# Mutating a nanobody against a YdhG-like domain-containing protein

The nanobody covers a surface of strands, loops and a short helical stretch on a YdhG-like domain-containing protein from a Flavobacteriales bacterium. This surface is rich in tyrosine and histidine, with hydrophobic and basic residues among them. All structures and outcomes described here are computed predictions that have not been checked by experiment.

Target sequence: MDNRAIIFQDLKSILSKYADQLAESGNNETTYHLHGTIPARVGKTDYAGIYFASAVIRTKFVALHFFPIYTHVAEFDAIDAIDANLRKCLKGKSCFHIKKDNKDLYKEIKNLLDLGLKVYRQEGWI

Starting nanobody: QVQLQESGGGLVQAGGSLRLSCAAAGRIDDDYAMGWFRQAPGKEREFVGTMFIAVDLTYYADSVKGRFIISRDNAKNTVYLQMNSLKPEDTAVYYCAAGPFWKLLTGEADYWGQGTQVTVSS

Predicted structure:
Amino acid sequence: MDNRAIIFQDLKSILSKYADQLAESGNNETTYHLHGTIPARVGKTDYAGIYFASAVIRTKFVALHFFPIYTHVAEFDAIDAIDANLRKCLKGKSCFHIKKDNKDLYKEIKNLLDLGLKVYRQEGWI
Amino acid sequence: QVQLQESGGGLVQAGGSLRLSCAAAGRIDDDYAMGWFRQAPGKEREFVGTMFIAVDLTYYADSVKGRFIISRDNAKNTVYLQMNSLKPEDTAVYYCAAGPFWKLLTGEADYWGQGTQVTVSS
């Protein structure tokens, strides 16, 4: 069994528990996306829902994309916003490269998603 | 540094189709999007659509939704804008843009192409 397939299924299981508050899309064997559910204006454009997060299988890892880092910079620059094991997986600004099925890492991912959901709710995007 | 080159503009009759290409040279970060904006004479530049490259996630302006489709070539740093059911109101200079996805959603970008003219005749 491909380790990335196991990791992807674990991440999808975690993310899908937020589907009662977020909208799903791109749900298949290699991708899973979550979006906000309330139309929001960003700049001069209205969007049906603001992108939230994804799990995507890549060649050497599973990517966890987490958009609230972009939309709420101050909240996610705080030293305790992203736990230490998850922070080590961060590549670029908002993409985490997940290479191991690790319970501590998955707990840290849940904490991150909870914080993201909190800030999206404060914005009125869910 | 990213350099963007559009191609595929031209003259087309109303109801017709046209496909624009935007090739990117340089490194694209995982957080980058590529997208399209347009500017008609005497009007502000307006958002057309964008793709978050890492996950192929697309967003469109309401005025083009259902008629325009953004896609990309998986082997290349190239995005396409397939424009169907064209109207005279779609006449504009079309610009490719690249930058962080959030920035493109706000109407800004780190990099811009030179633009390509699309003219839709009645």

Numbering is sequential along each chain and follows no antibody scheme. The nanobody's binding loops are CDR1, CDR2 and CDR3. Each candidate is compared with the working design, the best so far.

## 1. F52L

Binder Phe52, in CDR2, rests against target Tyr51. Taken on its own, F52L is predicted to favor binding and is carried forward. Leucine keeps that contact and reaches target His65, while binder Asp56 gains a salt bridge to target Arg58. Some packing is lost elsewhere, but the smaller side chain may let CDR2 settle better.

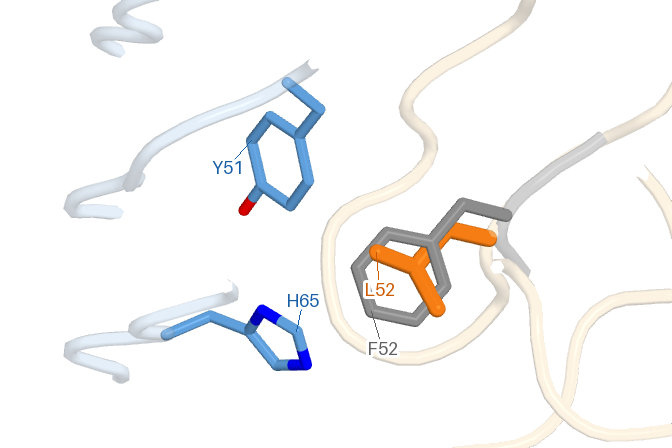
F52L beside target Tyr51 and His65, with the old side chain gray, the new one orange and target residues blue. In every panel, a dashed line is a polar contact in that particular model; the description keeps to bonds found in a majority of the models.

## 2. Y59W

In CDR2, Tyr59 hydrogen-bonds to target His35 and the backbone of target Gly49 and Tyr51. The modelled Y59W interface is worse than that of the working design. Tryptophan still lies against target Tyr47 and Tyr51 but makes none of these bonds, suggesting that aromatic bulk cannot replace them.

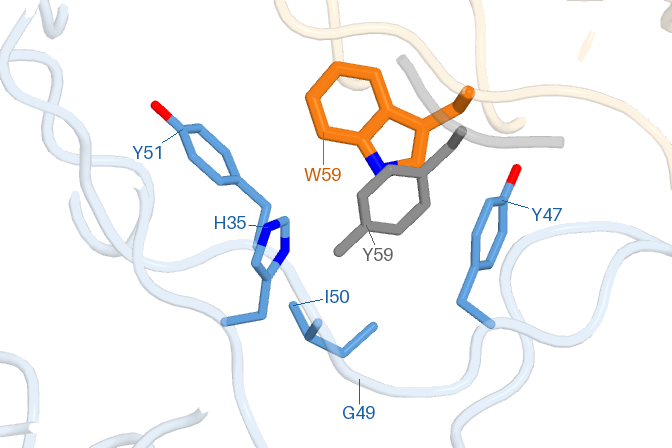
Y59W near target His35, Tyr47, Gly49 and Tyr51.

## 3. V55I, D56G and F101L

In CDR2, Val55 touches target His33, Ser54 and Val56, and binder Asp56 pairs with target Arg58. In CDR3, Phe101 meets target Tyr51 and Phe67. Carrying these mutations, the binder is predicted to interact far more weakly. The salt bridge disappears, binder Ile55 meets target Val56 and His65, and binder Leu101 retains only target Phe67. Losing the charge pair may contribute, although no mutation is isolated.

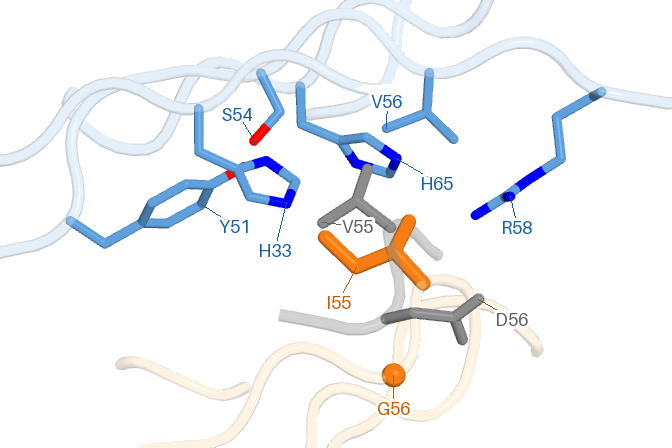
V55I and D56G near target His33, Val56, Arg58 and His65.

## 4. L104I and A109P

Neither Leu104 nor Ala109, both in CDR3, has a steady target contact. The variant's predicted affinity increases, and both mutations are kept. Binder Ile104 only grazes target Tyr47, and the proline finds no partner. The contacts do not explain the gain, though a stiffer loop might.

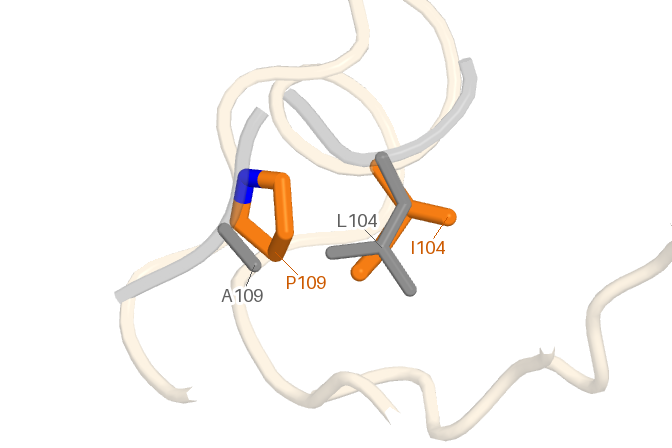
L104I and A109P, with no target residue close enough to draw.

## 5. W102R

Trp102 in CDR3 lies against target Val42, Phe67, Thr71 and Trp125. What W102R does is sharply reduce predicted binding. The nanobody can no longer be placed reliably, so its new contacts are unknown. In this loop context, a charged side chain probably substitutes poorly for a broad ring on a largely nonpolar patch.

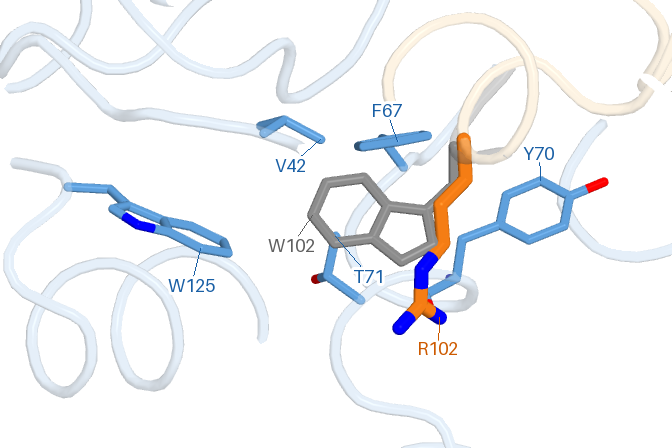
W102R with target Val42, Phe67, Thr71 and Trp125.

## 6. Y59G, P100L and L105Q

Binder Tyr59 supplies hydrogen bonds from CDR2. In CDR3, Pro100 touches target Tyr70, and binder Leu105 contacts target Tyr47 and Phe67. This candidate is expected to be a much worse binder. No dependable arrangement emerges; lost hydrogen bonds, altered loop shape and reduced hydrophobic packing are all possible causes.

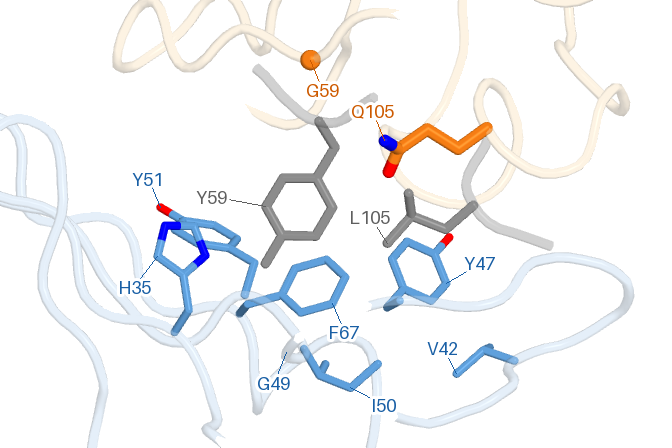
L105Q and Y59G with target His35, Tyr47, Tyr51 and Phe67.

## 7. V55I, W102L and L105V

Binder Val55 sits on the target's strands, while binder Trp102 and Leu105 share target Phe67. Taken together, the mutations strongly disfavor predicted binding. The complex is too uncertain for contacts to be read. Shrinking two hydrophobic CDR3 side chains at once may leave their patch poorly covered.

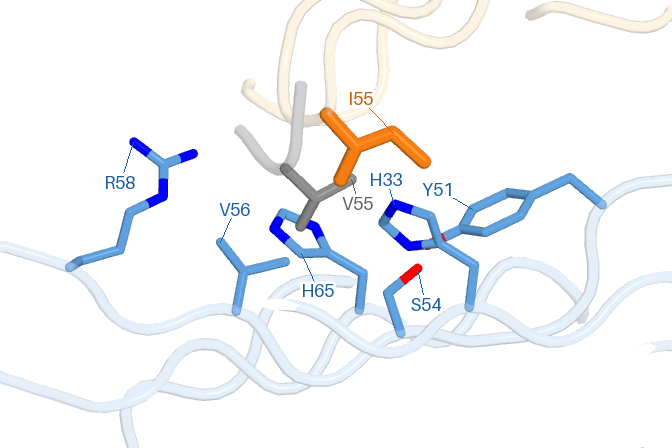
V55I with target His33, Ser54, Val56 and His65.

## 8. L105I

Binder Leu105 touches target Tyr47 and Phe67 and forms a backbone hydrogen bond with the tyrosine. The computed L105I interface is worse than the working design's. Isoleucine preserves these contacts and adds target Val42, while binder Trp102 trades target Trp125 for Tyr70. The contacts give no clear explanation, but branching near the backbone may disturb the loop.

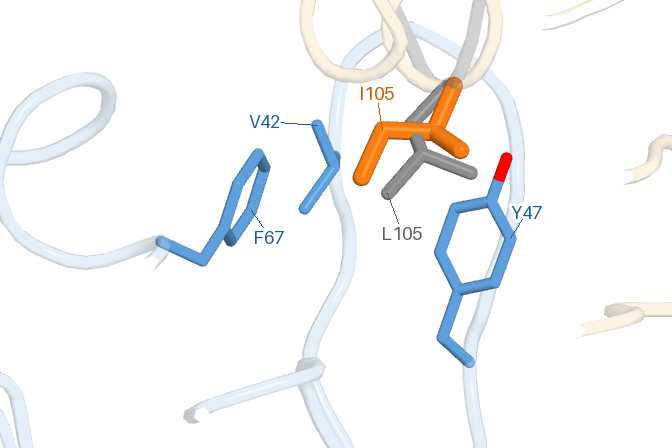
L105I beside target Val42, Tyr47 and Phe67.

## 9. D31S

Asp31 in CDR1 hydrogen-bonds to the backbone of target Lys93. With D31S, the binder forms a weaker predicted interaction. Serine instead touches and hydrogen-bonds to target Tyr70, which apparently does not compensate for losing the backbone bond and a negative charge near the lysine.

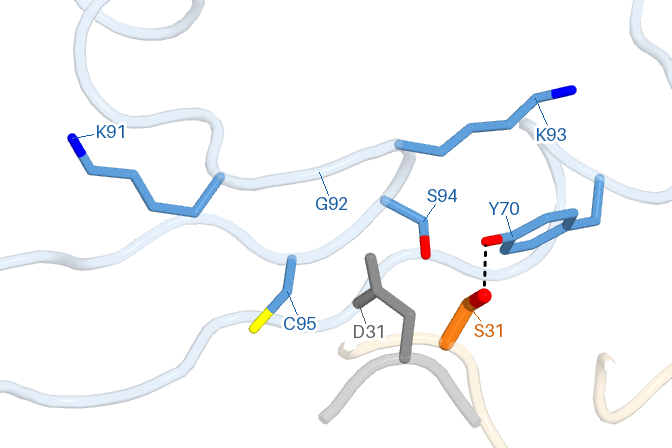
D31S near target Tyr70, Lys93 and Ser94.

## 10. L57H

Leu57 in CDR2 contacts target His33 and Tyr51. The L57H variant's predicted affinity falls steeply. Histidine keeps both partners, but binder Tyr59 loses its hydrogen bond and packing with target His35. The more polar ring may do its harm by unsettling this neighbor.

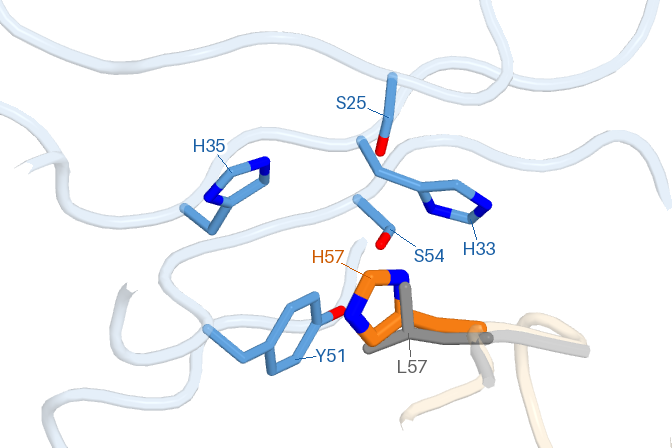
L57H near target His33, His35 and Tyr51.

## 11. G99I, F101L and W102R

Within CDR3, Gly99 has no steady contact, while Phe101 and Trp102 cover a patch that includes target Val42, Tyr51 and Phe67. The combined effect is to boost predicted binding, and all three mutations are carried forward.

The nanobody shifts. Binder Leu101 meets target Phe67 and Tyr70, the arginine brushes that tyrosine, and the isoleucine has no steady partner. Framework Phe37, Phe47 and Thr50 gain contacts with target Lys44, Asp46 and Thr45, respectively, although binder Glu44 loses its salt bridge and binder Asp31 its backbone bond. Because W102R alone is strongly unfavorable, its accommodation here probably depends on the accompanying mutations and the new placement.

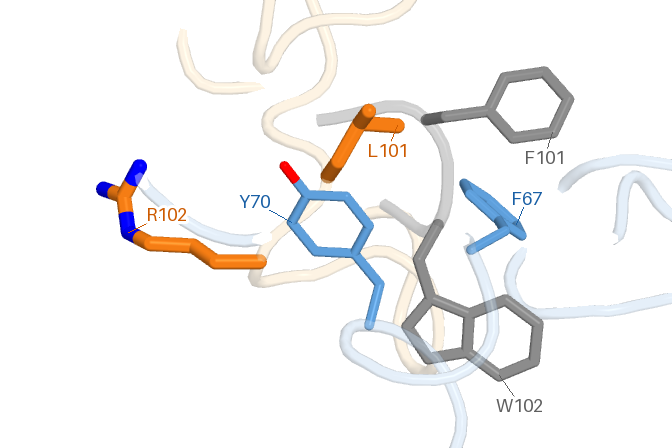
W102R and F101L near target Phe67 and Tyr70, with the old binder laid onto the new pose.

## 12. G107R

Gly107 in CDR3 only skims target Gly43 and Lys44. G107R is expected to give a better binder and joins the working design. Arginine lies against target Thr45, and the nanobody moves again, shedding several framework contacts. Binder Asp30 now engages target Cys95 and His97, and binder Asp31 regains its bond to target Lys93. The benefit may therefore arise partly in CDR1.

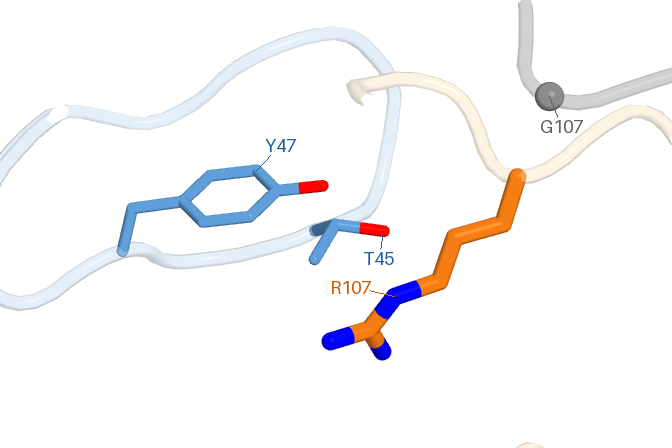
G107R near target Thr45 and Tyr47, with the old binder laid onto the new pose.

## 13. I104L, R107G and D110E

Binder Ile104 touches target Phe67 and makes a backbone hydrogen bond with target Tyr47. Further along CDR3, Arg107 meets target Thr45, and binder Asp110 has no steady partner. Together, the mutations are predicted to disfavor binding. Leucine retains only the packing, the other two positions make no steady contact, and binder Asp30 loses its bond to target His97. Any of these losses could contribute.

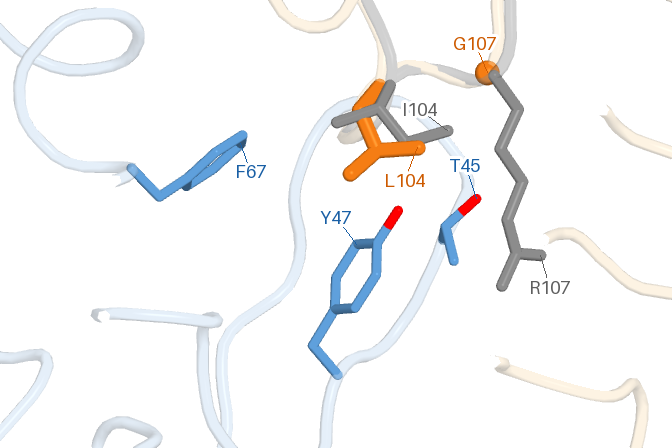
I104L and R107G near target Thr45, Tyr47 and Phe67.

## 14. R102K

Binder Arg102 makes only glancing contact with target Tyr70. The modelled R102K interface is about equal to that of the working design, which keeps arginine. Lysine touches the same ring just as lightly, consistent with a now peripheral position that accepts either basic residue.

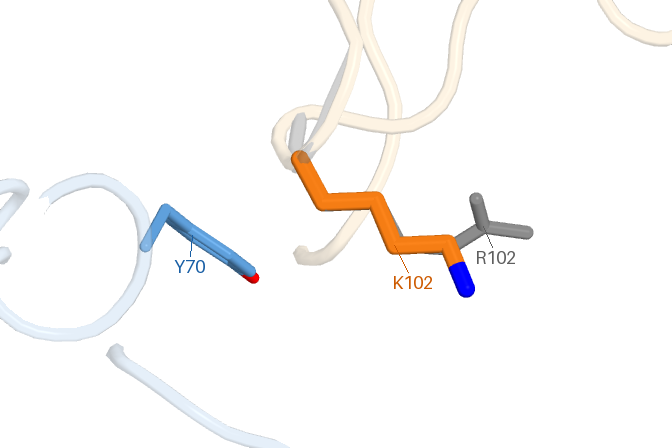
R102K beside target Tyr70.

## 15. D30N, L57W and L105A

Binder Asp30 engages target Cys95 and His97, binder Leu57 meets target His33 and Tyr51, and binder Leu105 nestles among target Val42, Tyr47, Ile50 and Phe67. Carrying these mutations, the binder has a far weaker predicted interaction. Asparagine only grazes its partners, and tryptophan reaches target His35 as binder Tyr59 loses it. Alanine keeps just target Val42, adding a backbone bond to target Thr45. Lost hydrophobic packing is one of several plausible causes.

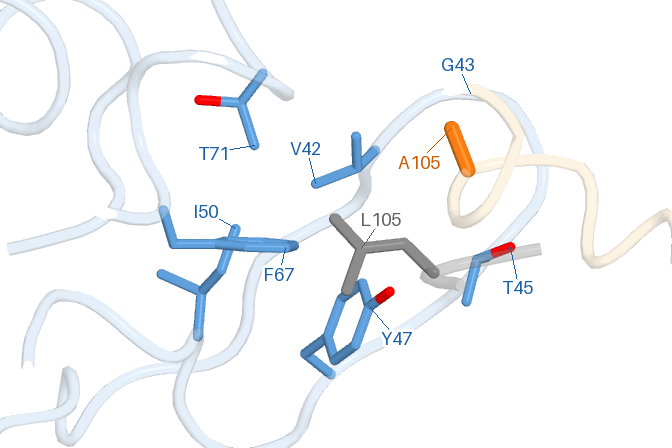
L105A near target Val42, Thr45, Tyr47, Ile50 and Phe67.

## 16. L52N, L57H and I104L

Binder Leu52 and Leu57 share target Tyr51, while binder Ile104 contacts target Tyr47 and Phe67. The variant's computed affinity decreases. Asparagine makes only faint contacts, histidine keeps its predecessor's partners, and the new leucine lacks the backbone bond. Binder Tyr59 gains bonds to the target backbone but loses the one to target His35, as with L57H alone. Binder Asp30 also disengages, so the cost is probably shared.

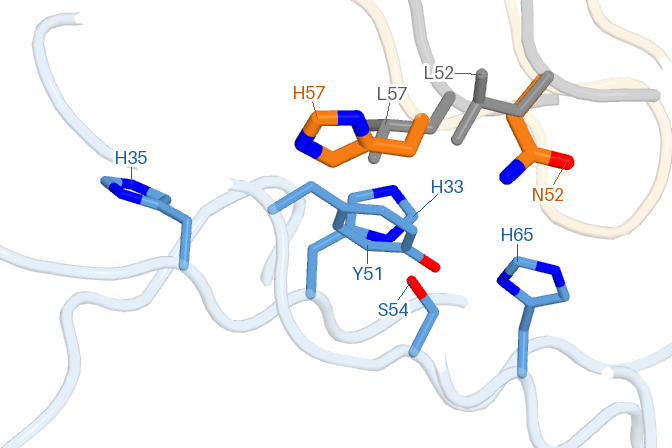
L57H and L52N near target His33, His35, Tyr51 and His65.

## 17. D31E, V55P and R107L

Binder Asp31 bonds to target Tyr70 and Lys93, binder Val55 covers target Ser54, Val56 and His65, and binder Arg107 touches target Thr45. These mutations greatly reduce predicted binding. Glutamate and leucine preserve the old contacts, but proline makes no steady contact, and binder Ala54 loses its hold on target Arg58 and His65. Proline may distort CDR2, although it is not tested alone.

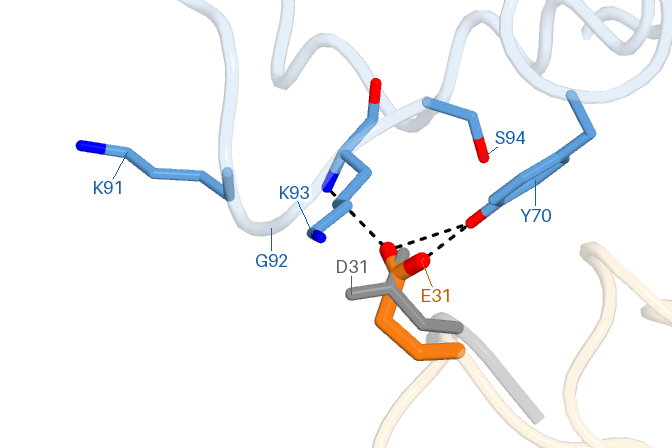
D31E near target Tyr70, Gly92 and Lys93.

## What the predictions favor

Candidate 12 is the best design, combining F52L, G99I, F101L, W102R, L104I, G107R and A109P. It is predicted to bind far better than the starting nanobody, through a confidently modelled interface.

Final sequence: QVQLQESGGGLVQAGGSLRLSCAAAGRIDDDYAMGWFRQAPGKEREFVGTMLIAVDLTYYADSVKGRFIISRDNAKNTVYLQMNSLKPEDTAVYYCAAIPLRKILTREPDYWGQGTQVTVSS

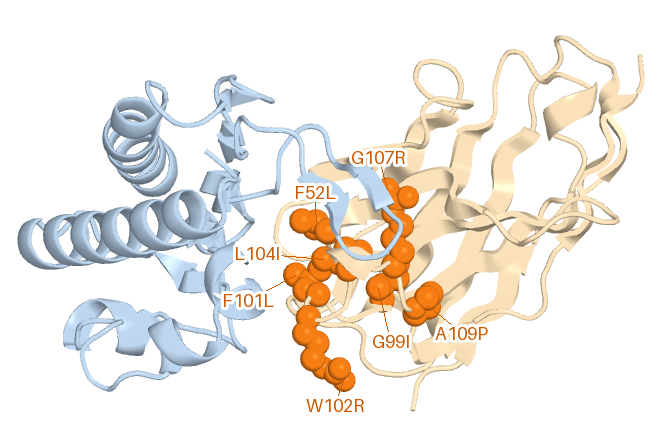
The final complex, with the target pale blue, the binder pale orange and side chains that differ from the start as orange spheres.

Against the target's strands, the predictions favor compact nonpolar side chains in CDR2: Leu52, Ala54, Val55 and Leu57. Binder Tyr59 adds a hydrogen bond to target His35, and binder Asp56 a salt bridge to target Arg58. In CDR1, acidic Asp30 and Asp31 suit target His97, Tyr70 and Lys93.

In CDR3, aliphatic Leu101, Ile104 and Leu105 cover the target's aromatic Tyr47, Phe67 and Tyr70, and binder Arg107 reaches target Thr45. Binder position 102 depends on context: tryptophan is favored over arginine in the earlier placement, whereas arginine and lysine serve about equally in the final one.

The predictions argue against tryptophan at binder position 59, histidine at 57, serine at 31 and isoleucine at 105. Proline at 55, glycine at 56 and smaller or polar residues at 105 also look unfavorable, although that evidence comes only from combined mutations.